User: The target is bacterial phosphoribosyl-ATP pyrophosphohydrolase: MKKQINQVKTFHETFEVGIKEGPQFPDEATQQLRNRLLQEELDELKEAVANNDLVEVADALVDIQYLLCGTILEYGMQDKFEALFDEVHRSNMSKLDENGKPVRRADGKVIKSELFSPPALKKILED

The starting nanobody, numbered sequentially along its chain, is: EVQLVESGGGVVQPGGSLRLSCAASGFTGKLKRMYWYRQAAGIERELIASIRALNITDYVKSVKGRFTISRDNSENTMYLQMNSLRAEDTGLYYCAKNIYGRIGRMFKNPEDFLYWGQGTLVTVSS

Predicted complex (target, then binder):
């Protein structure tokens, strides 16, 4: 995602859309705007699927990623996002047993393994 | 080239009805987020209705329950059904669409980035 974050950063710089220099909350109006934009694009994806229109599905998926990158920039997380994502991925993959298989209950539901550890995001944001 | 052409305006008595149309041409793809604005004499244009994906609609309080926005993607046309018209509904009615499509909504002054029609006049008088 580093390439896509940089492409969207260029867009924000060009059109004077917000960018934060480090991890922080933007103002409430920006928070609400970014949430609304993501929701609207999810609704466009749902409509594209309902219309069986694969080109519009691709368009909506790209727009969701474009808006996600913009939201990362508005929260000042662009320089840390790879590390945040890698740590979440590490945590998710720690839900497997030592043989690389999901741990399951008797009813077949996937559960946490003895090797699971939660993501340590606070340290990444503070570095 | 992108064009928006409004039609259906006219003179009507209070309590009457009109149906406005907005024909869109010169763009690829389906109608997505579109808007109706109106402008009464001496005031700024005001957003009165919008429609977006899944036919989700929003209305300002002064028209809610009386006006209905809809669209026909097969005809690239948006409509505004106006019922129970009042004298204060008199004005020039515009349809609008984002210039940059999906991304234009992110600008600080989104009205600066809309395609506008030329408007259709609605006069409500006895």
């Amino acid at each position: 995602m580093k390439k896509q974050i940089n492409q969207v950063k260029t867009f924000h710089e060009t059109f004077e859309v917000g960018i934060k220099e480090g991890p922080q909350f933007p103002d409430e109006a920006t928070q609400q705007l970014r949430n609304r934009l993501l929701q609207e694009e999810l609704d466009e994806l749902k409509e594209a699927v309902a219309n069986n229109d694969l080109v519009e599905v691709a368009d909506a998926l790209v727009d969701i990623q474009y808006l996600l990158c913009g939201t990362i920039l508005e929260y000042g997380m662009q320089d840390k996002f790879e590390a945040l994502f890698d740590e979440v991925h590490r945590s998710n993959m720690s839900k497997l047993d030592e043989n690389g298989k999901p741990v399951r209950r008797a009813d077949g539901k996937v559960i946490k393994s003895e090797l699971f550890s939660p993501p340590a995001l606070k340290k990444i944001l503070e570095d | 080239e992108v064009q928006l052409v409004e039609s259906g305006g006219g003179v009507v008595q209070p309590g009457g009805s009109l149906r406005l149309s907005c024909a869109a041409s010169g763009f690829t793809g389906k109608l997505k987020r579109m808007y109706w604005y109106r402008q009464a004499a001496g005031i700024e244009r005001e957003l009165i209705a919008s429609i977006r994906a899944l036919n989700i609609t929003d209305y300002v309080k002064s028209v809610k329950g009386r006006f209905t926005i809809s669209r026909d993607n097969s005809e690239n046309t948006m409509y505004l059904q106006m019922n129970s018209l009042r004298a204060e509904d008199t004005g020039l009615y515009y349809c609008a669409k984002n210039i940059y499509g999906r991304i234009g909504r992110m600008f600080k002054n989104p009205e600066d980035f809309l395609y506008w029609g030329q408007g259709t006049l609605v006069t409500v008088s006895s």

Advisor: Every structure and binding outcome here is a computational prediction, not a measurement.

User: In the first trial, would p.Leu54Met/p.Arg102Pro bind better or worse than the starting template?

Advisor: Neither; predicted binding is about the same, so the template stays. Like leucine, binder Met54 rests against target Asp43, Lys46 and Glu47, keeping a backbone hydrogen bond to Glu47. Binder Pro102 trades arginine's salt bridges with target Asp59 and Asp63 for added packing against Glu41 and Leu67, which may compensate.

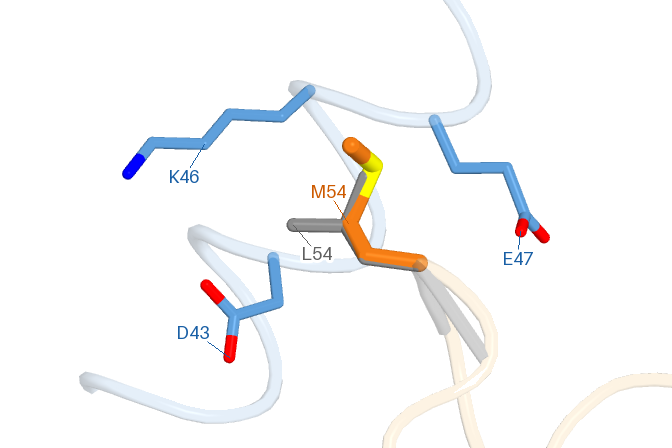
The p.Leu54Met replacement is shown with the old side chain gray, the new one orange, and target Asp43, Lys46 and Glu47 blue. Each close-up shows one of several predicted models, with close polar atoms joined by dashes; some don't hold up in repeat predictions, and the text doesn't count them.

User: Does p.Leu54His/p.Asn55Ile improve binding?

Advisor: No, predicted binding is worse, and the variant cannot be placed reliably. Binder Asn55 only grazes target Glu47, so disturbing the more extensive packing of its CDR2 neighbour Leu54 seems the likelier cause.

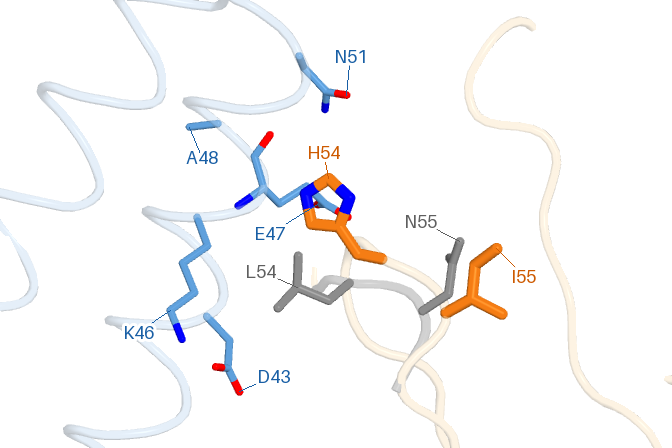
The p.Leu54His/p.Asn55Ile variant is overlaid on the template's pose near target Asp43, Lys46, Glu47 and Asn51.

User: Is p.Lys32Asn/p.Leu54Asn a better binder than the template?

Advisor: No, it is predicted to be far poorer, with no dependable pose. Neutral asparagine cannot reproduce binder Lys32's salt bridges to target Glu44, Glu56 and Asp59, and is a polar substitute for binder Leu54. Either loss could matter.

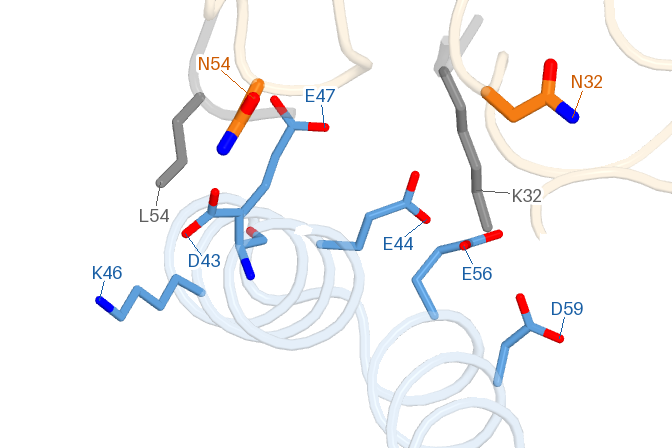
The p.Lys32Asn/p.Leu54Asn variant is overlaid on the template's pose near target Glu44, Glu47, Glu56 and Asp59.

User: What is the expected effect of p.Lys30Leu/p.Arg102Ala?

Advisor: It is expected to enhance binding, and becomes the template. Binder position 30 gives up its salt bridge to target Asp53, with no steady contact in return. Binder Ala102 loses the bridges to target Asp59 and Asp63, but nestles against Glu40 and Glu41, with a backbone hydrogen bond to Glu41. A small side chain may let CDR3 settle closer, though neither replacement is tested alone.

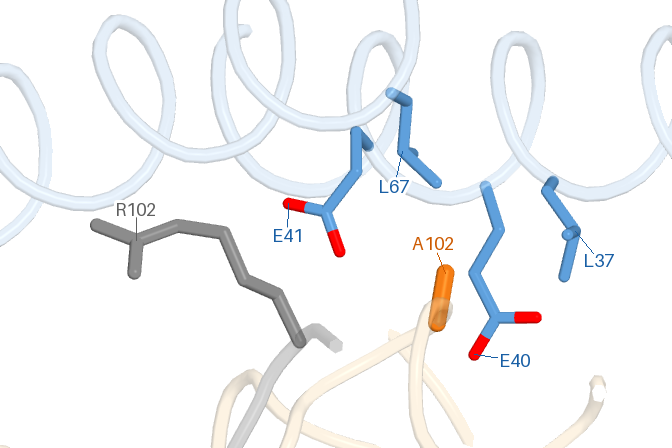
The p.Arg102Ala site is shown near target Glu40 and Glu41, with the old binder overlaid on the new pose.

User: Does p.Phe113Tyr cost us any binding?

Advisor: No, it gains predicted binding and joins the template. Both rings in this CDR3 position lie against target Phe15. The added hydroxyl has no evident partner, and binder Lys32 loses two salt bridges, so the contacts leave the gain unexplained.

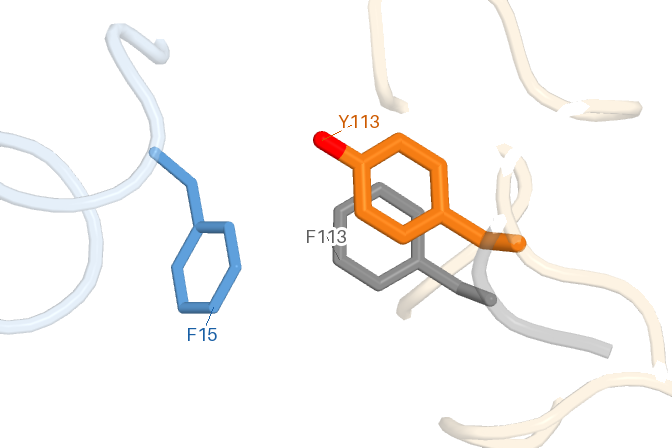
The p.Phe113Tyr replacement is shown beside target Phe15.

User: Would p.Tyr100Phe/p.Met106Gly bind better or worse than the template?

Advisor: Better, by prediction, and both replacements carry forward. Binder Phe100 keeps tyrosine's contact with target Phe15 and adds Phe11, plausibly because a less polar ring suits this aromatic patch. Binder Gly106 gives up methionine's packing against target Phe11, Val17 and Leu37. Meanwhile, binder Leu31 takes over from Leu30 against target Glu47 and Glu56. The credit cannot be divided.

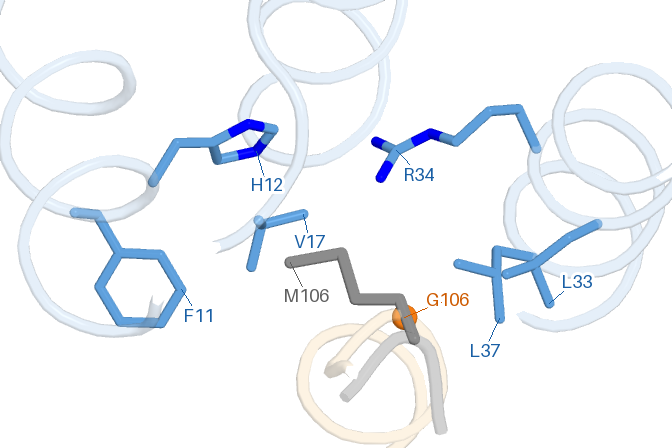
The p.Met106Gly site is shown among target Phe11, Val17, Leu33 and Leu37.

User: Does p.Ala53Leu/p.Gly106Met improve binding?

Advisor: No, modelled binding is far worse, and placement is uncertain. Binder Ala53 fits against target Asp43, Glu44 and Glu47, where leucine may be too bulky. Earlier templates accommodate Met106, so suspicion falls mainly on position 53.

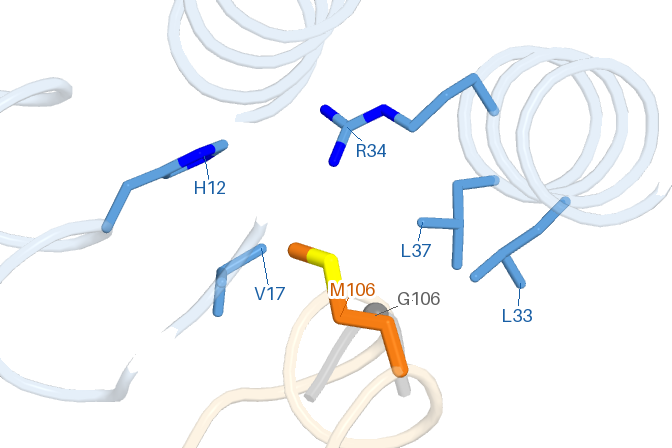
The p.Gly106Met replacement is shown with target Val17, Leu33, Arg34 and Leu37.

User: Is p.Arg33Tyr/p.Arg105Glu a better binder than the template?

Advisor: No, it is computed to be far poorer, without a reliable pose. Both binder arginines form salt bridges with target Glu40. Removing them and bringing a negative charge near that acid probably turns attraction into repulsion.

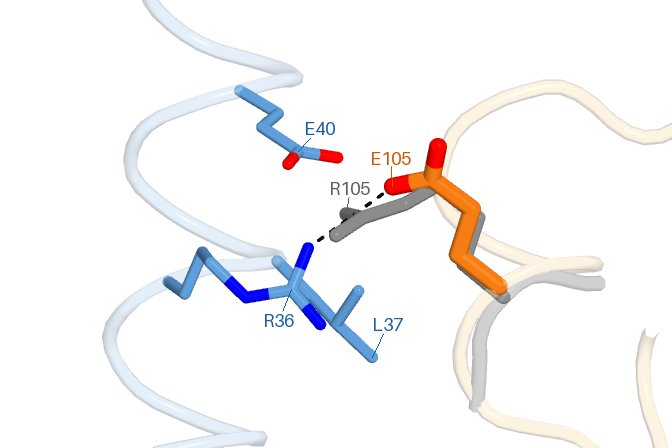
The p.Arg105Glu replacement is shown with target Arg36, Leu37 and Glu40.

User: What effect should p.Leu54Asp have?

Advisor: It is expected to diminish binding sharply. No trustworthy pose emerges, but this trial isolates binder position 54. Aspartate probably sacrifices leucine's packing along the target helix while repelling target Asp43 and Glu47.

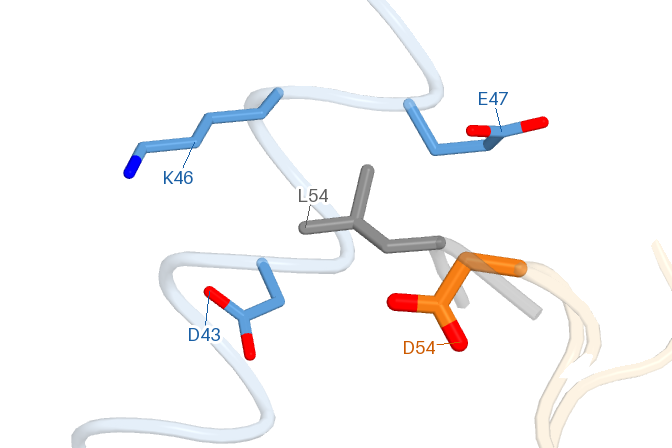
The p.Leu54Asp replacement is shown with target Asp43, Lys46 and Glu47.

User: Does p.Arg33Tyr/p.Gly106Leu cost us anything?

Advisor: Yes, much predicted binding is lost. Binder Tyr33 still touches target Glu40 but cannot make arginine's salt bridge, a likely cause. Binder Leu106 adds packing against target Val17, Leu33, Arg34 and Leu37 without rescuing the pair.

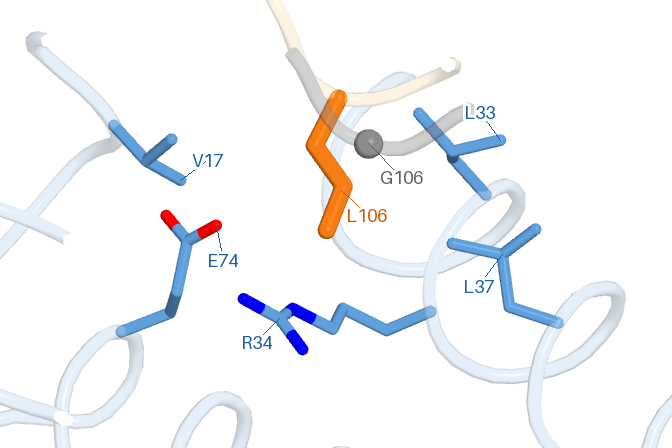
The p.Gly106Leu replacement is shown among target Val17, Leu33, Arg34 and Leu37.

User: Would p.Arg105Gln/p.Gly106Leu bind better or worse?

Advisor: Neither; the prediction is about level, and the template stays. Binder Gln105 holds target Glu40 with a hydrogen bond instead of a salt bridge, while binder Leu106 packs as in the previous trial. Leucine being tolerated here points to p.Arg33Tyr as the problem there.

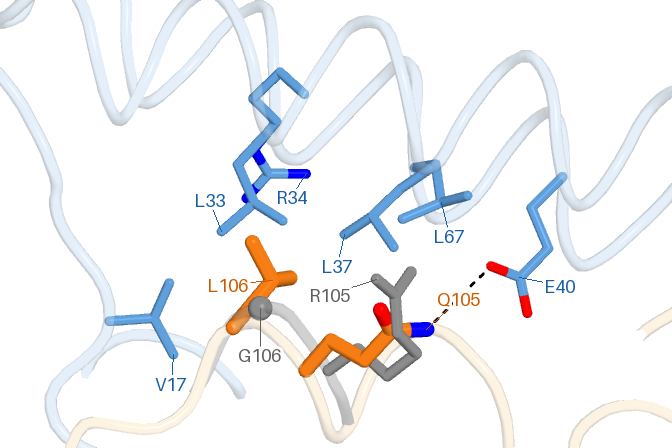
The p.Arg105Gln/p.Gly106Leu pair is shown with target Val17, Leu33, Leu37 and Glu40.

User: Does p.Phe100Met/p.Ile103Ala improve binding?

Advisor: No, predicted binding is worse. Binder Met100 retains contact with target Phe11 and Phe15. Binder Ala103 keeps target Phe11 and Tyr66 but, unlike isoleucine, falls short of Asp63 and Leu67. The pair probably fills this largely hydrophobic surface less well.

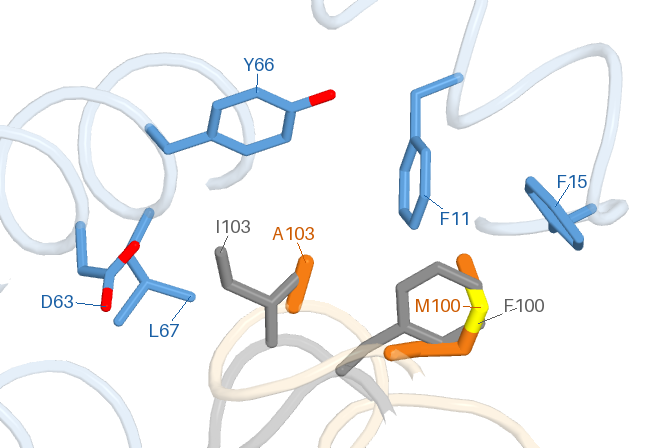
The p.Phe100Met/p.Ile103Ala pair is shown with target Phe11, Phe15, Asp63, Tyr66 and Leu67.

User: Is p.Leu54Ile/p.Tyr113Arg a better binder than the template?

Advisor: No, it is predicted to be far poorer, and its position is unresolved. Isoleucine branches nearer the backbone than leucine and may fit the target helix awkwardly, while arginine puts a charge where a ring meets target Phe15. Either could be responsible.

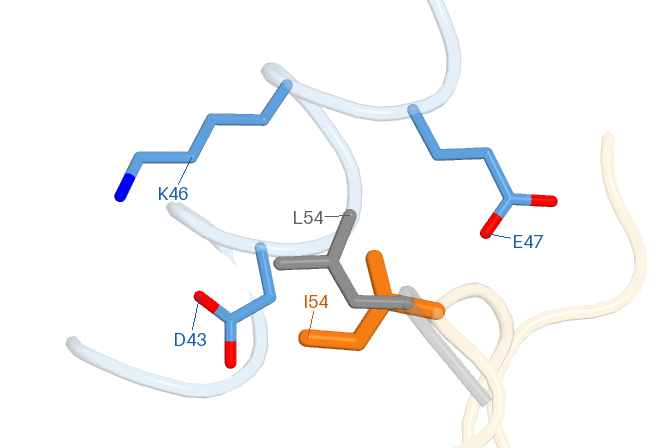
The p.Leu54Ile site is overlaid on the template's pose beside target Asp43, Lys46 and Glu47.

User: What is the expected effect of p.Arg33Tyr/p.Phe107Tyr?

Advisor: It is expected to weaken binding greatly. Binder position 33 again loses its salt bridge to target Glu40, and binder Tyr107 keeps target Phe11 and Val17 but loses Phe15. Every Tyr33 variant fares badly, so the hydroxyl's own cost at 107 is unclear.

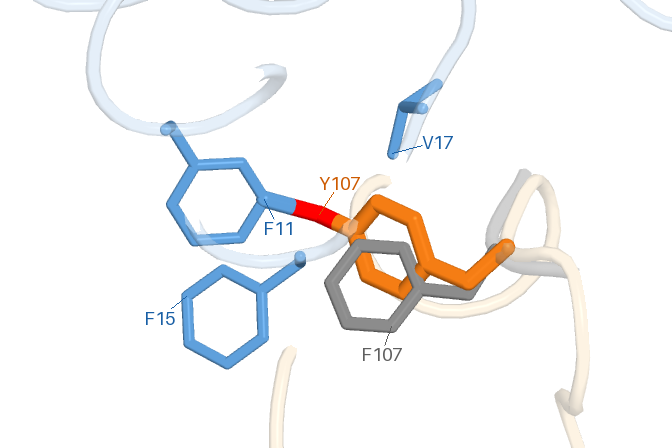
The p.Phe107Tyr replacement is shown with target Phe11, Phe15 and Val17.

User: Does p.Arg52Leu/p.Phe107Leu cost us any binding?

Advisor: Yes, the predicted loss is large. Binder Leu52 stays against target Glu40 but forfeits the salt bridge to Asp43, and the smaller binder Leu107 no longer reaches target Val17. Both may contribute, despite new bridges from binder Arg33 to target Glu41 and Glu44.

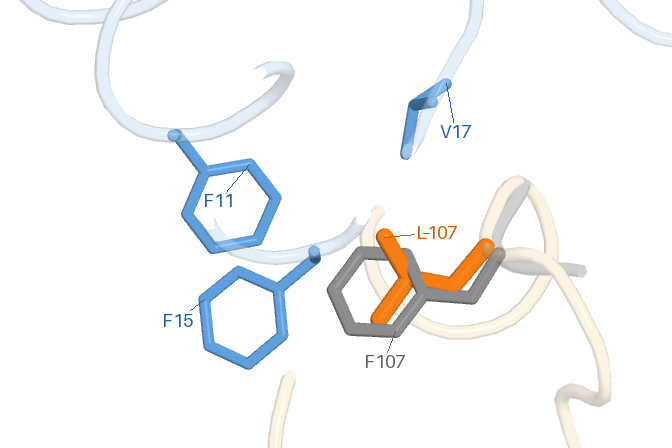
The p.Phe107Leu replacement is shown with target Phe11, Phe15 and Val17.

User: Would p.Phe100Met/p.Tyr113Trp bind better or worse?

Advisor: Worse than the template, as modelled. Binder Trp113 preserves the contact with target Phe15, but binder Met100 loses target Phe11 this time. Both Met100 variants fall behind, hinting that a ring suits that position, though neither isolates it.

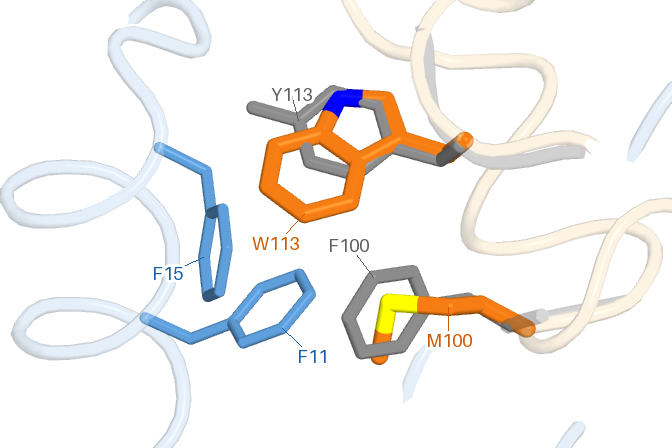
The p.Phe100Met/p.Tyr113Trp pair is shown with target Phe11 and Phe15.

User: Does p.Leu31Phe/p.Lys32Asn improve binding?

Advisor: No, predicted binding is far worse. Binder Phe31 loses leucine's contacts with target Glu47, Ala48 and Glu56, although binder Leu30 steps in. Binder Asn32 lacks lysine's salt bridges to target Glu41, Glu44, Asp59 and Asp63, probably the heavier loss.

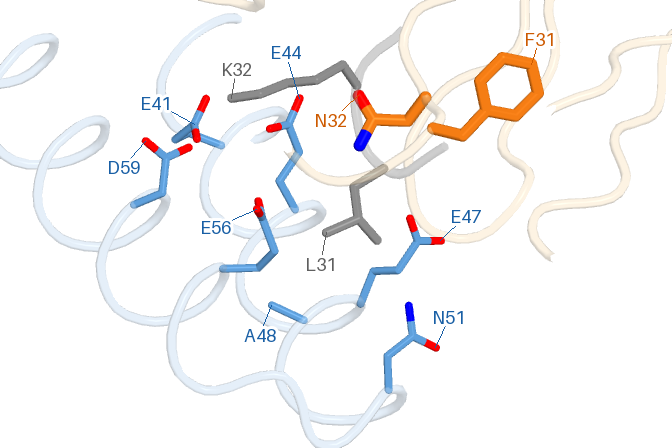
The p.Leu31Phe/p.Lys32Asn pair is shown with target Glu41, Glu44, Glu47, Glu56 and Asp59.

User: Which design ranks best overall?

Advisor: The template carrying p.Lys30Leu/p.Tyr100Phe/p.Arg102Ala/p.Met106Gly/p.Phe113Tyr is predicted to bind far better than the start, with moderate confidence in its interface. Its sequence is: EVQLVESGGGVVQPGGSLRLSCAASGFTGLLKRMYWYRQAAGIERELIASIRALNITDYVKSVKGRFTISRDNSENTMYLQMNSLRAEDTGLYYCAKNIFGAIGRGFKNPEDYLYWGQGTLVTVSS

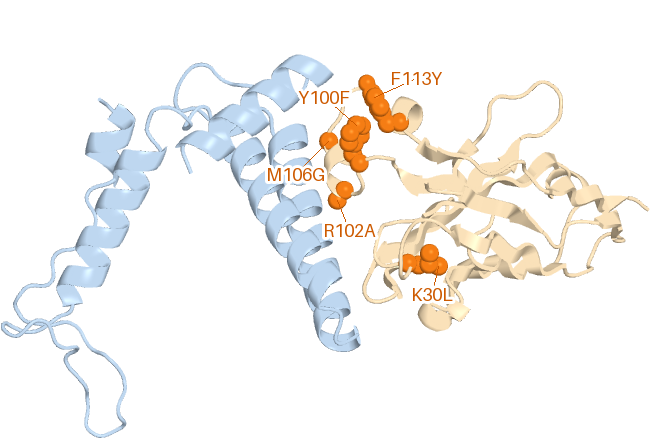
The whole final complex shows the target pale blue, the binder pale orange, and side chains differing from the start as orange spheres.

User: What does this target want from a binder?

Advisor: The predictions favor positive charges facing the target's acidic helices: binder Lys32 amid target Glu41, Glu44, Asp59 and Asp63, binder Arg33 at target Glu40, and binder Arg52 at target Asp43. Not every salt bridge is needed, since binder positions 30, 102 and 105 can be neutral.

They also favor hydrophobic cover around target Phe11 and Phe15, supplied by binder Phe100, Ile103, Phe107 and Tyr113. Along the target helix from Glu40 to Glu47, they prefer small binder residues at 53 and 102, with leucine, or perhaps methionine, at 54.

The predictions argue against aspartate at binder position 54 and, less certainly because those replacements come in pairs, against bulk at 53, an acid at 105, smaller side chains at 103 or 107, and removing the charge at 32, 33 or 52.